# Nanobody substitutions against a DUF1330 protein

The target is a DUF1330 domain-containing protein from Actinomycetes.

Target sequence: MTAYAVAHLHDVDVNAEIVEYLRRIDGTLAPFGGKFIVHGGRQQVVEGPANGSVIVIEFPDYAAAQAWYASPEYQDILPLRTDNAVGVAVLADHCGGDHVATDVLPAALLGD

Starting nanobody, numbered sequentially along the chain: EVQLVESGGGLVQAGGSLRLSCVASGITDGLNIAAWYRQPPGNERDWVATIVDDNTLYADSVKGRFTVSRDNAKNTLYLQMNSLEPEDTATYYCWDFKRRIWGQGTLVTVSS

Co-folded model of the target and the binder:
């Protein structure tokens, strides 16, 4: 099932290290089938504190996303980003094709 | 002190098999995300296979011939290599993500 690396980054200091990170990241993704699907396009803040960018990378499955993040090639470039940006990054699974919003609730909260 | 030690390399004829081992010492929590890499003579280190919890991933060049597995009771990562070809000649390394360490490598030579 498709999976994602999702980041929300703010206070990015676009310097030589960020430039190097951007030049090298595609090479770290390629063995694991990772592809950017949200990066650098139009984004609008609709709630909450403004700023930052959302980045989404798609992987063939969750294990591929984990293997990529854990790879020595990605780990080598990771400080180039984390030293120069603030934010969060998560790996997340696709929820499945038949998902409805209440599927995230325990049955007890849905009543009998 | 945490160390990874690879073993099981050697000289083998094309079409043969080898089983590599990577024993982790000084750990208490297993090898949950771990990988095999190889460095052919005079070339860069290449990804071979990754194990992530219960899932395995393989580089295209080794799919169907190599199998990665692990025995956390023995803190050991394995690589079963079948149908070996001369281009499989390399020093094989294990990588542990949690500790971000490499093993020392074990040489595999496949002769025609």
């Amino acid at each position: 099932m498709t999976a994602y690396a999702v980041a929300h980054l703010h206070d990015v200091d676009v310097n030589a290290e960020i430039v190097e990170y951007l030049r090298r990241i595609d090479g770290t993704l390629a063995p694991f089938g990772g592809k950017f699907i949200v990066h650098g396009g139009r984004q609008q803040v609709v709630e909450g504190p403004a700023n930052g960018s959302v980045i989404v990378i798609e992987f063939p499955d969750y294990a591929a996303a984990q293997a990529w993040y854990a790879s020595p090639e990605y780990q080598d470039i990771l400080p180039l980003r984390t030293d120069n940006a603030v934010g969060v990054a998560v790996l997340a699974d696709h929820c499945g094709g038949d998902h409805v919003a209440t599927d995230v609730l325990p049955a007890a909260l849905l009543g009998d | 002190e945490v160390q990874l030690v690879e073993s099981g390399g050697g000289l083998v004829q094309a079409g043969g098999s080898l089983r590599l081992s990577c024993v982790a010492s000084g750990i208490t929590d297993g090898l949950n995300i771990a990988a095999w890499y190889r460095q052919p003579p005079g070339n860069e280190r290449d990804w071979v296979a990754t194990i992530v919890d219960d899932n395995t991933l393989y580089a295209d060049s080794v799919k169907g011939r190599f199998t990665v597995s692990r025995d956390n009771a023995k803190n050991t990562l394995y690589l079963q290599m079948n149908s070996l070809e001369p281009e499989d000649t390399a020093t094989y390394y294990c990588w542990d993500f949690k500790r971000r360490i490499w093993g020392q490598g074990t040489l595999v030579t496949v002769s025609s």

All structures and binding changes here are computed predictions, not measurements.

## The CDR3 loop

What happens when the nanobody's CDR3 takes F97L and R100P together? The variant ranks far below the starting design. Originally, Phe97 rests against the target's Tyr69, Ala70 and Gln75, while Arg100 hydrogen-bonds to Gln75. The variant cannot be placed reliably on the target, and the two substitutions' effects cannot be separated.

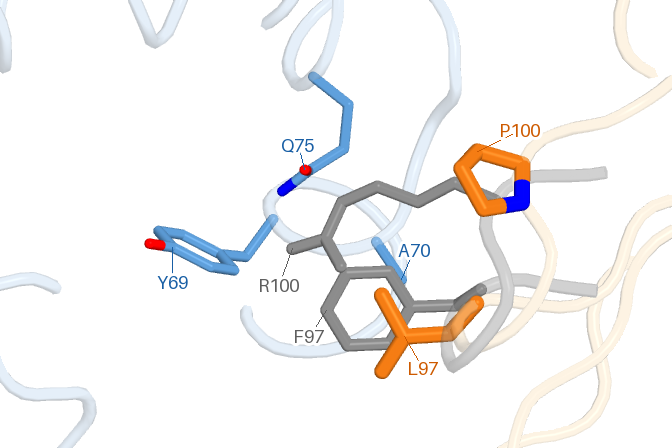
F97L and R100P overlaid on the earlier pose near Tyr69, Ala70 and Gln75, with old side chains gray, new ones orange and target residues blue. Only one of the repeated predictions is pictured each time, with dashes for its possible hydrogen bonds; the text goes by what most predictions agree on, which may be fewer bonds.

How does F97M fare with R100Q? Predicted affinity is much lower, and the binding position is uncertain. Glutamine can still form hydrogen bonds but lacks arginine's reach and charge, while methionine replaces a flat ring with a flexible chain.

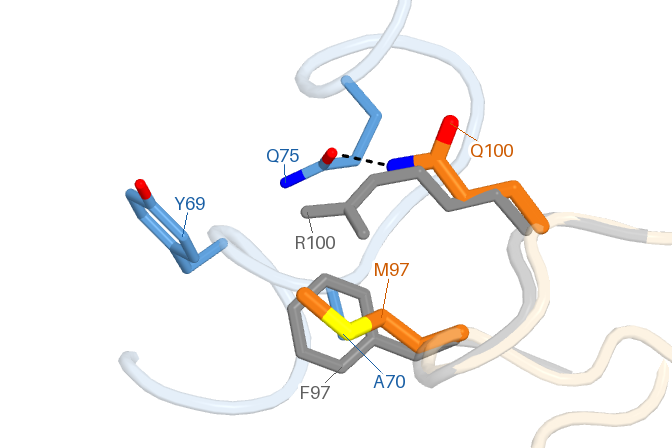
F97M and R100Q with the target's Tyr69, Ala70 and Gln75.

What does F97M do alone? The modelled interface deteriorates sharply. Even with the binder's Arg100 intact, no dependable complex emerges, suggesting that hydrophobicity alone cannot replace the ring's broad face.

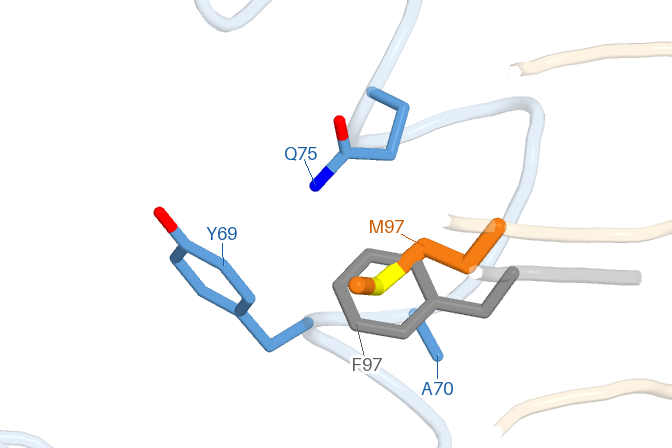
F97M beside the target's Tyr69, Ala70 and Gln75.

What if D53G in CDR2 accompanies R100N? This variant ranks far lower, with no trustworthy placement. The binder's Asp53 only grazed the target's Gln66, and asparagine may be too short to reach the target's Gln75. Glycine could also loosen CDR2, so either substitution may be responsible.

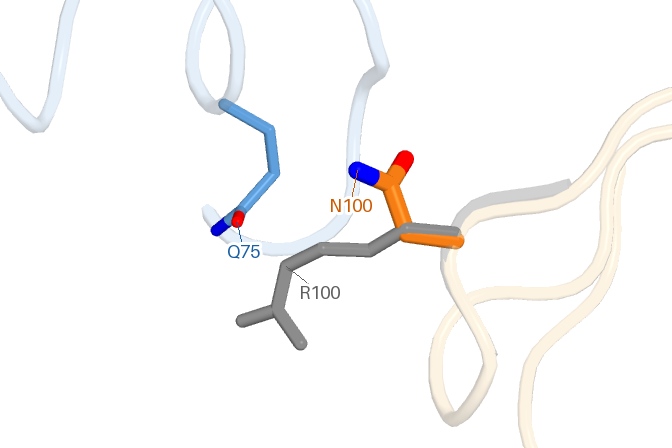
R100N overlaid on the earlier pose near the target's Gln75.

How does W95F in CDR3 compare? Predicted affinity falls steeply, and the docking is unresolved. The binder's Trp95 lies against the target's Pro72 and hydrogen-bonds to the backbone of Ala70. Phenylalanine is aromatic but lacks the ring NH that donates this bond, a likely reason for the loss.

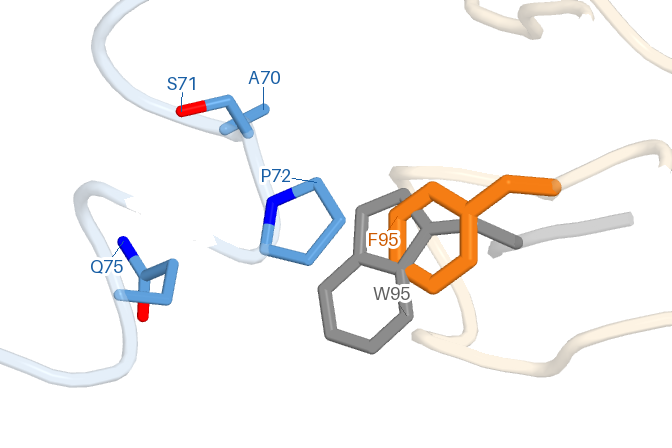
W95F with the target's Ala70, Ser71, Pro72 and Gln75.

And W95T? It ranks far lower too, without a reliable pose. Threonine's hydroxyl can donate a hydrogen bond, but so short a side chain probably cannot reach the target's Ala70 or cover Pro72.

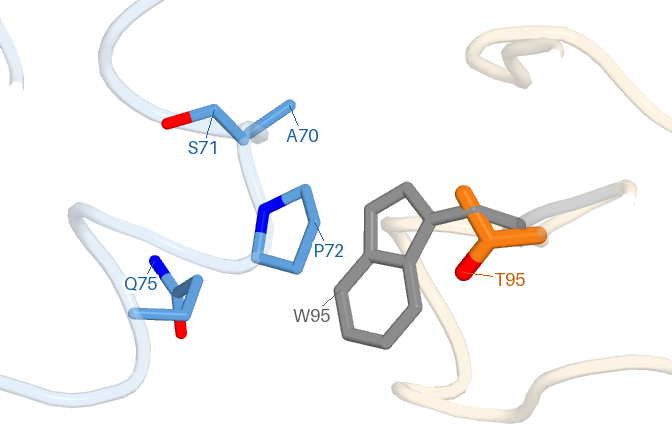
W95T overlaid on the earlier pose near the target's Ala70, Ser71, Pro72 and Gln75.

## CDR2 and the helix it faces

What does L57A do in CDR2? The modelled interface improves, making this the best design so far. Leu57 touched the target's Ala63 and Ala64, whereas alanine touches only Ala63. Elsewhere, the binder's Asn55 gains a hydrogen bond to the target's Gln66, and its Trp47 now meets Ala67. The binder's Val52 loses Ala67, and its Tyr37 stops packing against Glu73 but keeps their hydrogen bond. The smaller side chain may let the nanobody settle more favorably on this alanine-rich helix.

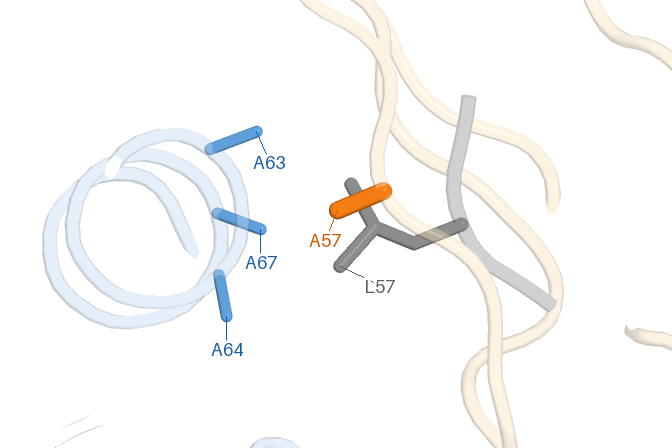
L57A with the target's Ala63, Ala64 and Ala67.

With Ala57 carried forward, how do N55S and A57M fare? They rank far below the best design so far, and the complex is poorly defined. Serine may be too short to keep Asn55's bond to the target's Gln66, but the methionine could account for the drop by itself.

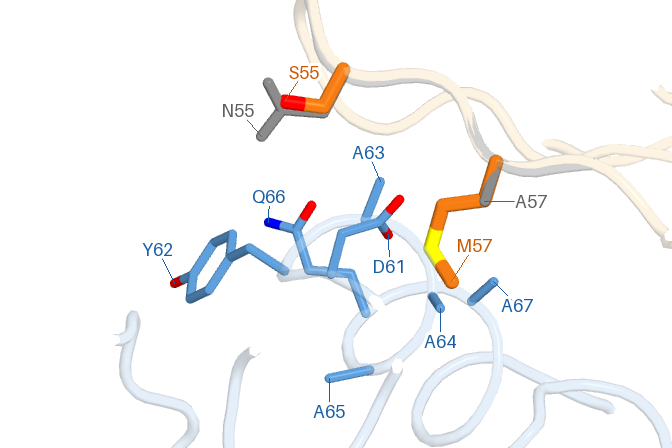
N55S and A57M overlaid on the earlier pose along the target's Asp61 to Ala67.

What about A57M alone? Predicted affinity is again much lower, with no settled pose, so this substitution is enough to cause a large loss. Methionine's long chain may fit poorly where alanine met the target's Ala63. Bulk alone is an incomplete explanation, since leucine was accommodated here.

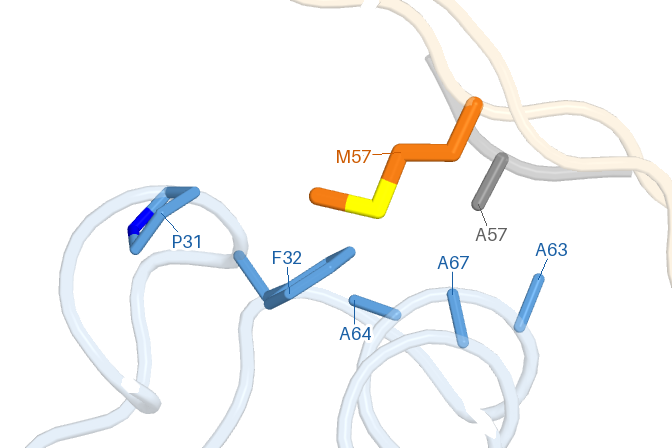
A57M with the target's Pro31, Phe32, Ala63, Ala64 and Ala67.

Where does A57G land? It ranks far lower, and its placement is doubtful. Glycine removes the methyl group that touched the target's Ala63 and makes the backbone more flexible. Either effect could explain why trimming beyond alanine is costly.

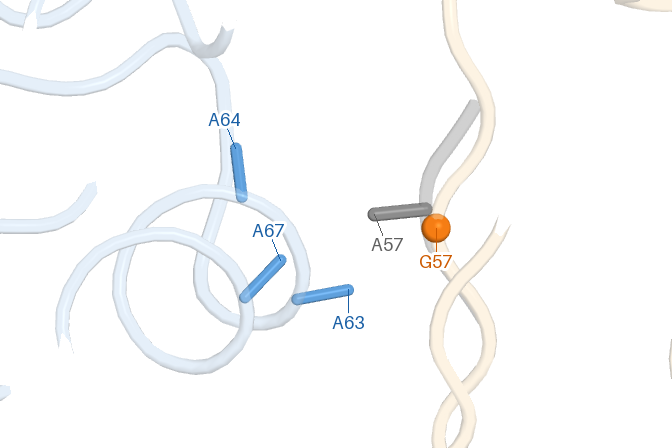
A57G beside the target's Ala63, Ala64 and Ala67.

## CDR3 side chains

What does F97L do to the best design so far? Predicted affinity is lower. Leucine touches the target's Ala70 and Gln75, just as Phe97 does in this design, so the contacts do not explain the difference. A flat ring may simply fit that surface more closely.

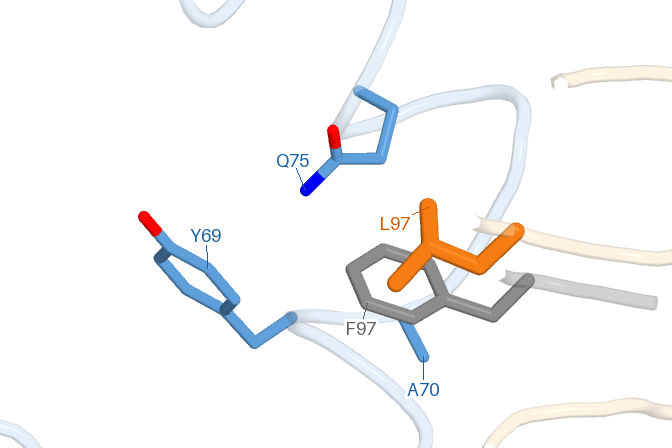
F97L with the target's Tyr69, Ala70 and Gln75.

How does W95I fare? The modelled interface deteriorates badly, leaving no credible pose. Isoleucine is hydrophobic, but offers neither a ring to lay on the target's Pro72 nor a side-chain donor for the Ala70 backbone.

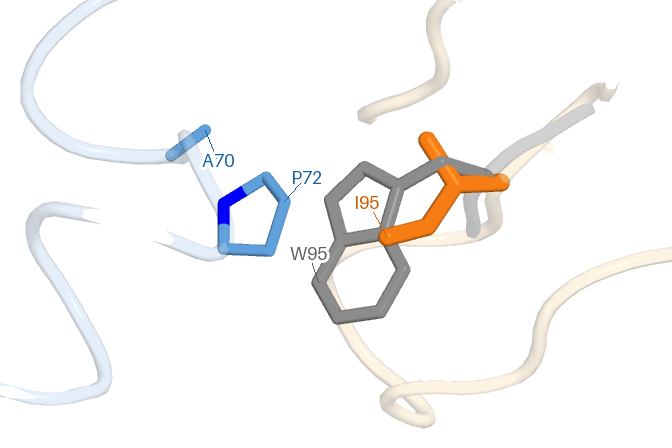
W95I overlaid on the earlier pose near the target's Ala70 and Pro72.

What happens with W95L and R100Y together? The variant ranks far lower and cannot be positioned with confidence. Leucine cannot make tryptophan's bond to the target's Ala70, and tyrosine puts a neutral ring where arginine reached Gln75. Their separate effects are unknown.

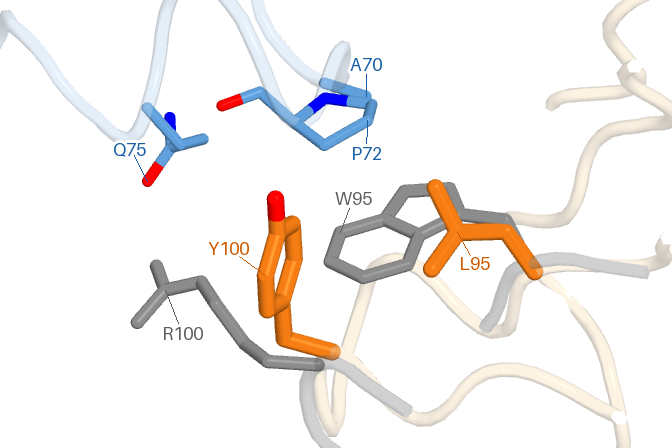
W95L and R100Y overlaid on the earlier pose near the target's Ala70, Pro72 and Gln75.

What does R100L do alone? Predicted affinity drops heavily, and the binding position is unclear. Leucine is shorter than arginine, uncharged and unable to hydrogen-bond through its side chain to the target's Gln75. Which of these losses matters most remains open.

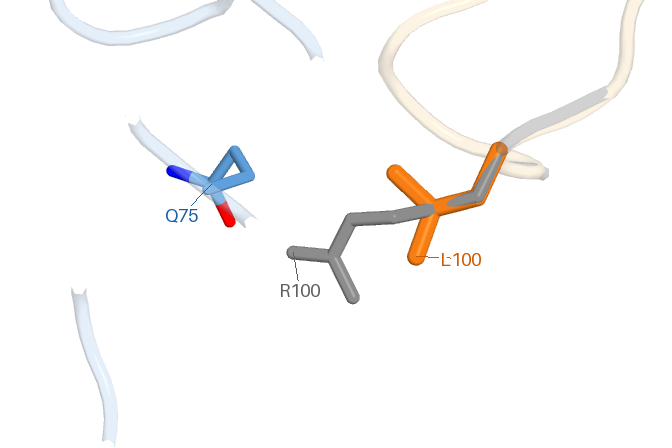
R100L overlaid on the earlier pose near the target's Gln75.

## CDR2 and CDR3 side chains

How do V52N and A57M in CDR2 compare with the best design so far? They rank far lower, with no dependable pose. Asparagine makes polar the binder position where valine leaned on the target's Gln66. Since A57M alone already causes a large loss, little can be learned about V52N.

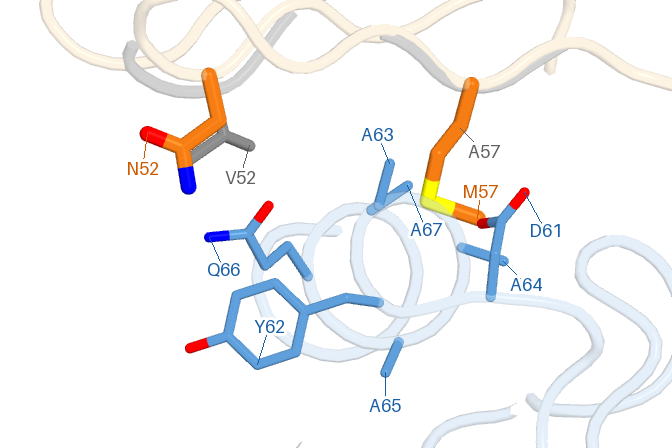
V52N and A57M overlaid on the earlier pose along the target's Asp61 to Ala67.

What about T50W, also in CDR2? The modelled interface deteriorates severely, and no convincing complex forms. The binder's compact Thr50 sits against the target's Ala67, where a tryptophan probably finds too little room.

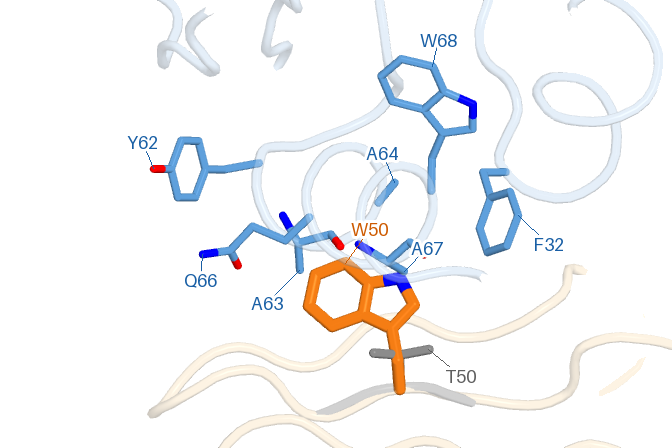
T50W with the target's Phe32, Ala63, Gln66, Ala67 and Trp68.

What happens when T56I in CDR2 is paired with R100K in CDR3? The variant ranks higher and becomes the best design so far. Ile56, like the threonine before it, only brushes the target's Ala63. Lys100 lies against the target's Gln75 without arginine's hydrogen bond, so that bond appears dispensable here, perhaps because a long, positively charged side chain remains. The contacts do not explain the gain, and neither substitution can be credited alone.

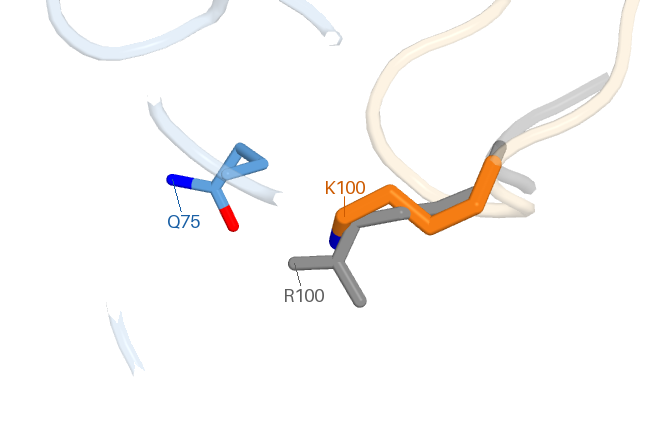
R100K beside the target's Gln75.

## The whole interface

The best design overall carries T56I, L57A and R100K. It ranks far above the starting design, and its interface is predicted with confidence.

Final nanobody: EVQLVESGGGLVQAGGSLRLSCVASGITDGLNIAAWYRQPPGNERDWVATIVDDNIAYADSVKGRFTVSRDNAKNTLYLQMNSLEPEDTATYYCWDFKRKIWGQGTLVTVSS

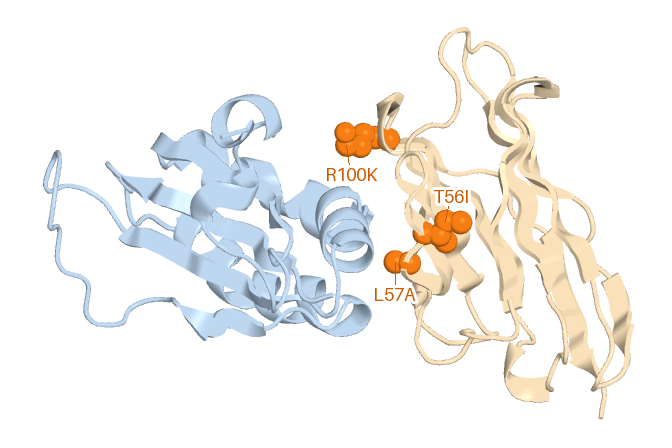
The final complex, with the target pale blue, the binder pale orange and side chains that differ from the start as orange spheres.

In CDR3, the predictions favor tryptophan at binder position 95, covering the target's Pro72 and bonding to the Ala70 backbone. They prefer phenylalanine at 97, against the target's Ala70 and Gln75, and a long, positively charged residue at 100, beside Gln75.

Along the target's Ala63 to Ala67, they favor compact binder residues: alanine at 57 and threonine at 50. The binder's Val52 and Asn55 meet the target's Gln66, though neither was changed alone. Untested framework aromatics complete the interface: Trp47 on the target's Pro31, Phe32 and Ala67, Tyr37 on Pro72 and Glu73, and Trp102 on Pro72.

The predictions argue against replacing the binder's Trp95, putting leucine or methionine at 97, or removing the charge at 100. They also disfavor tryptophan at 50 and either methionine or glycine at 57.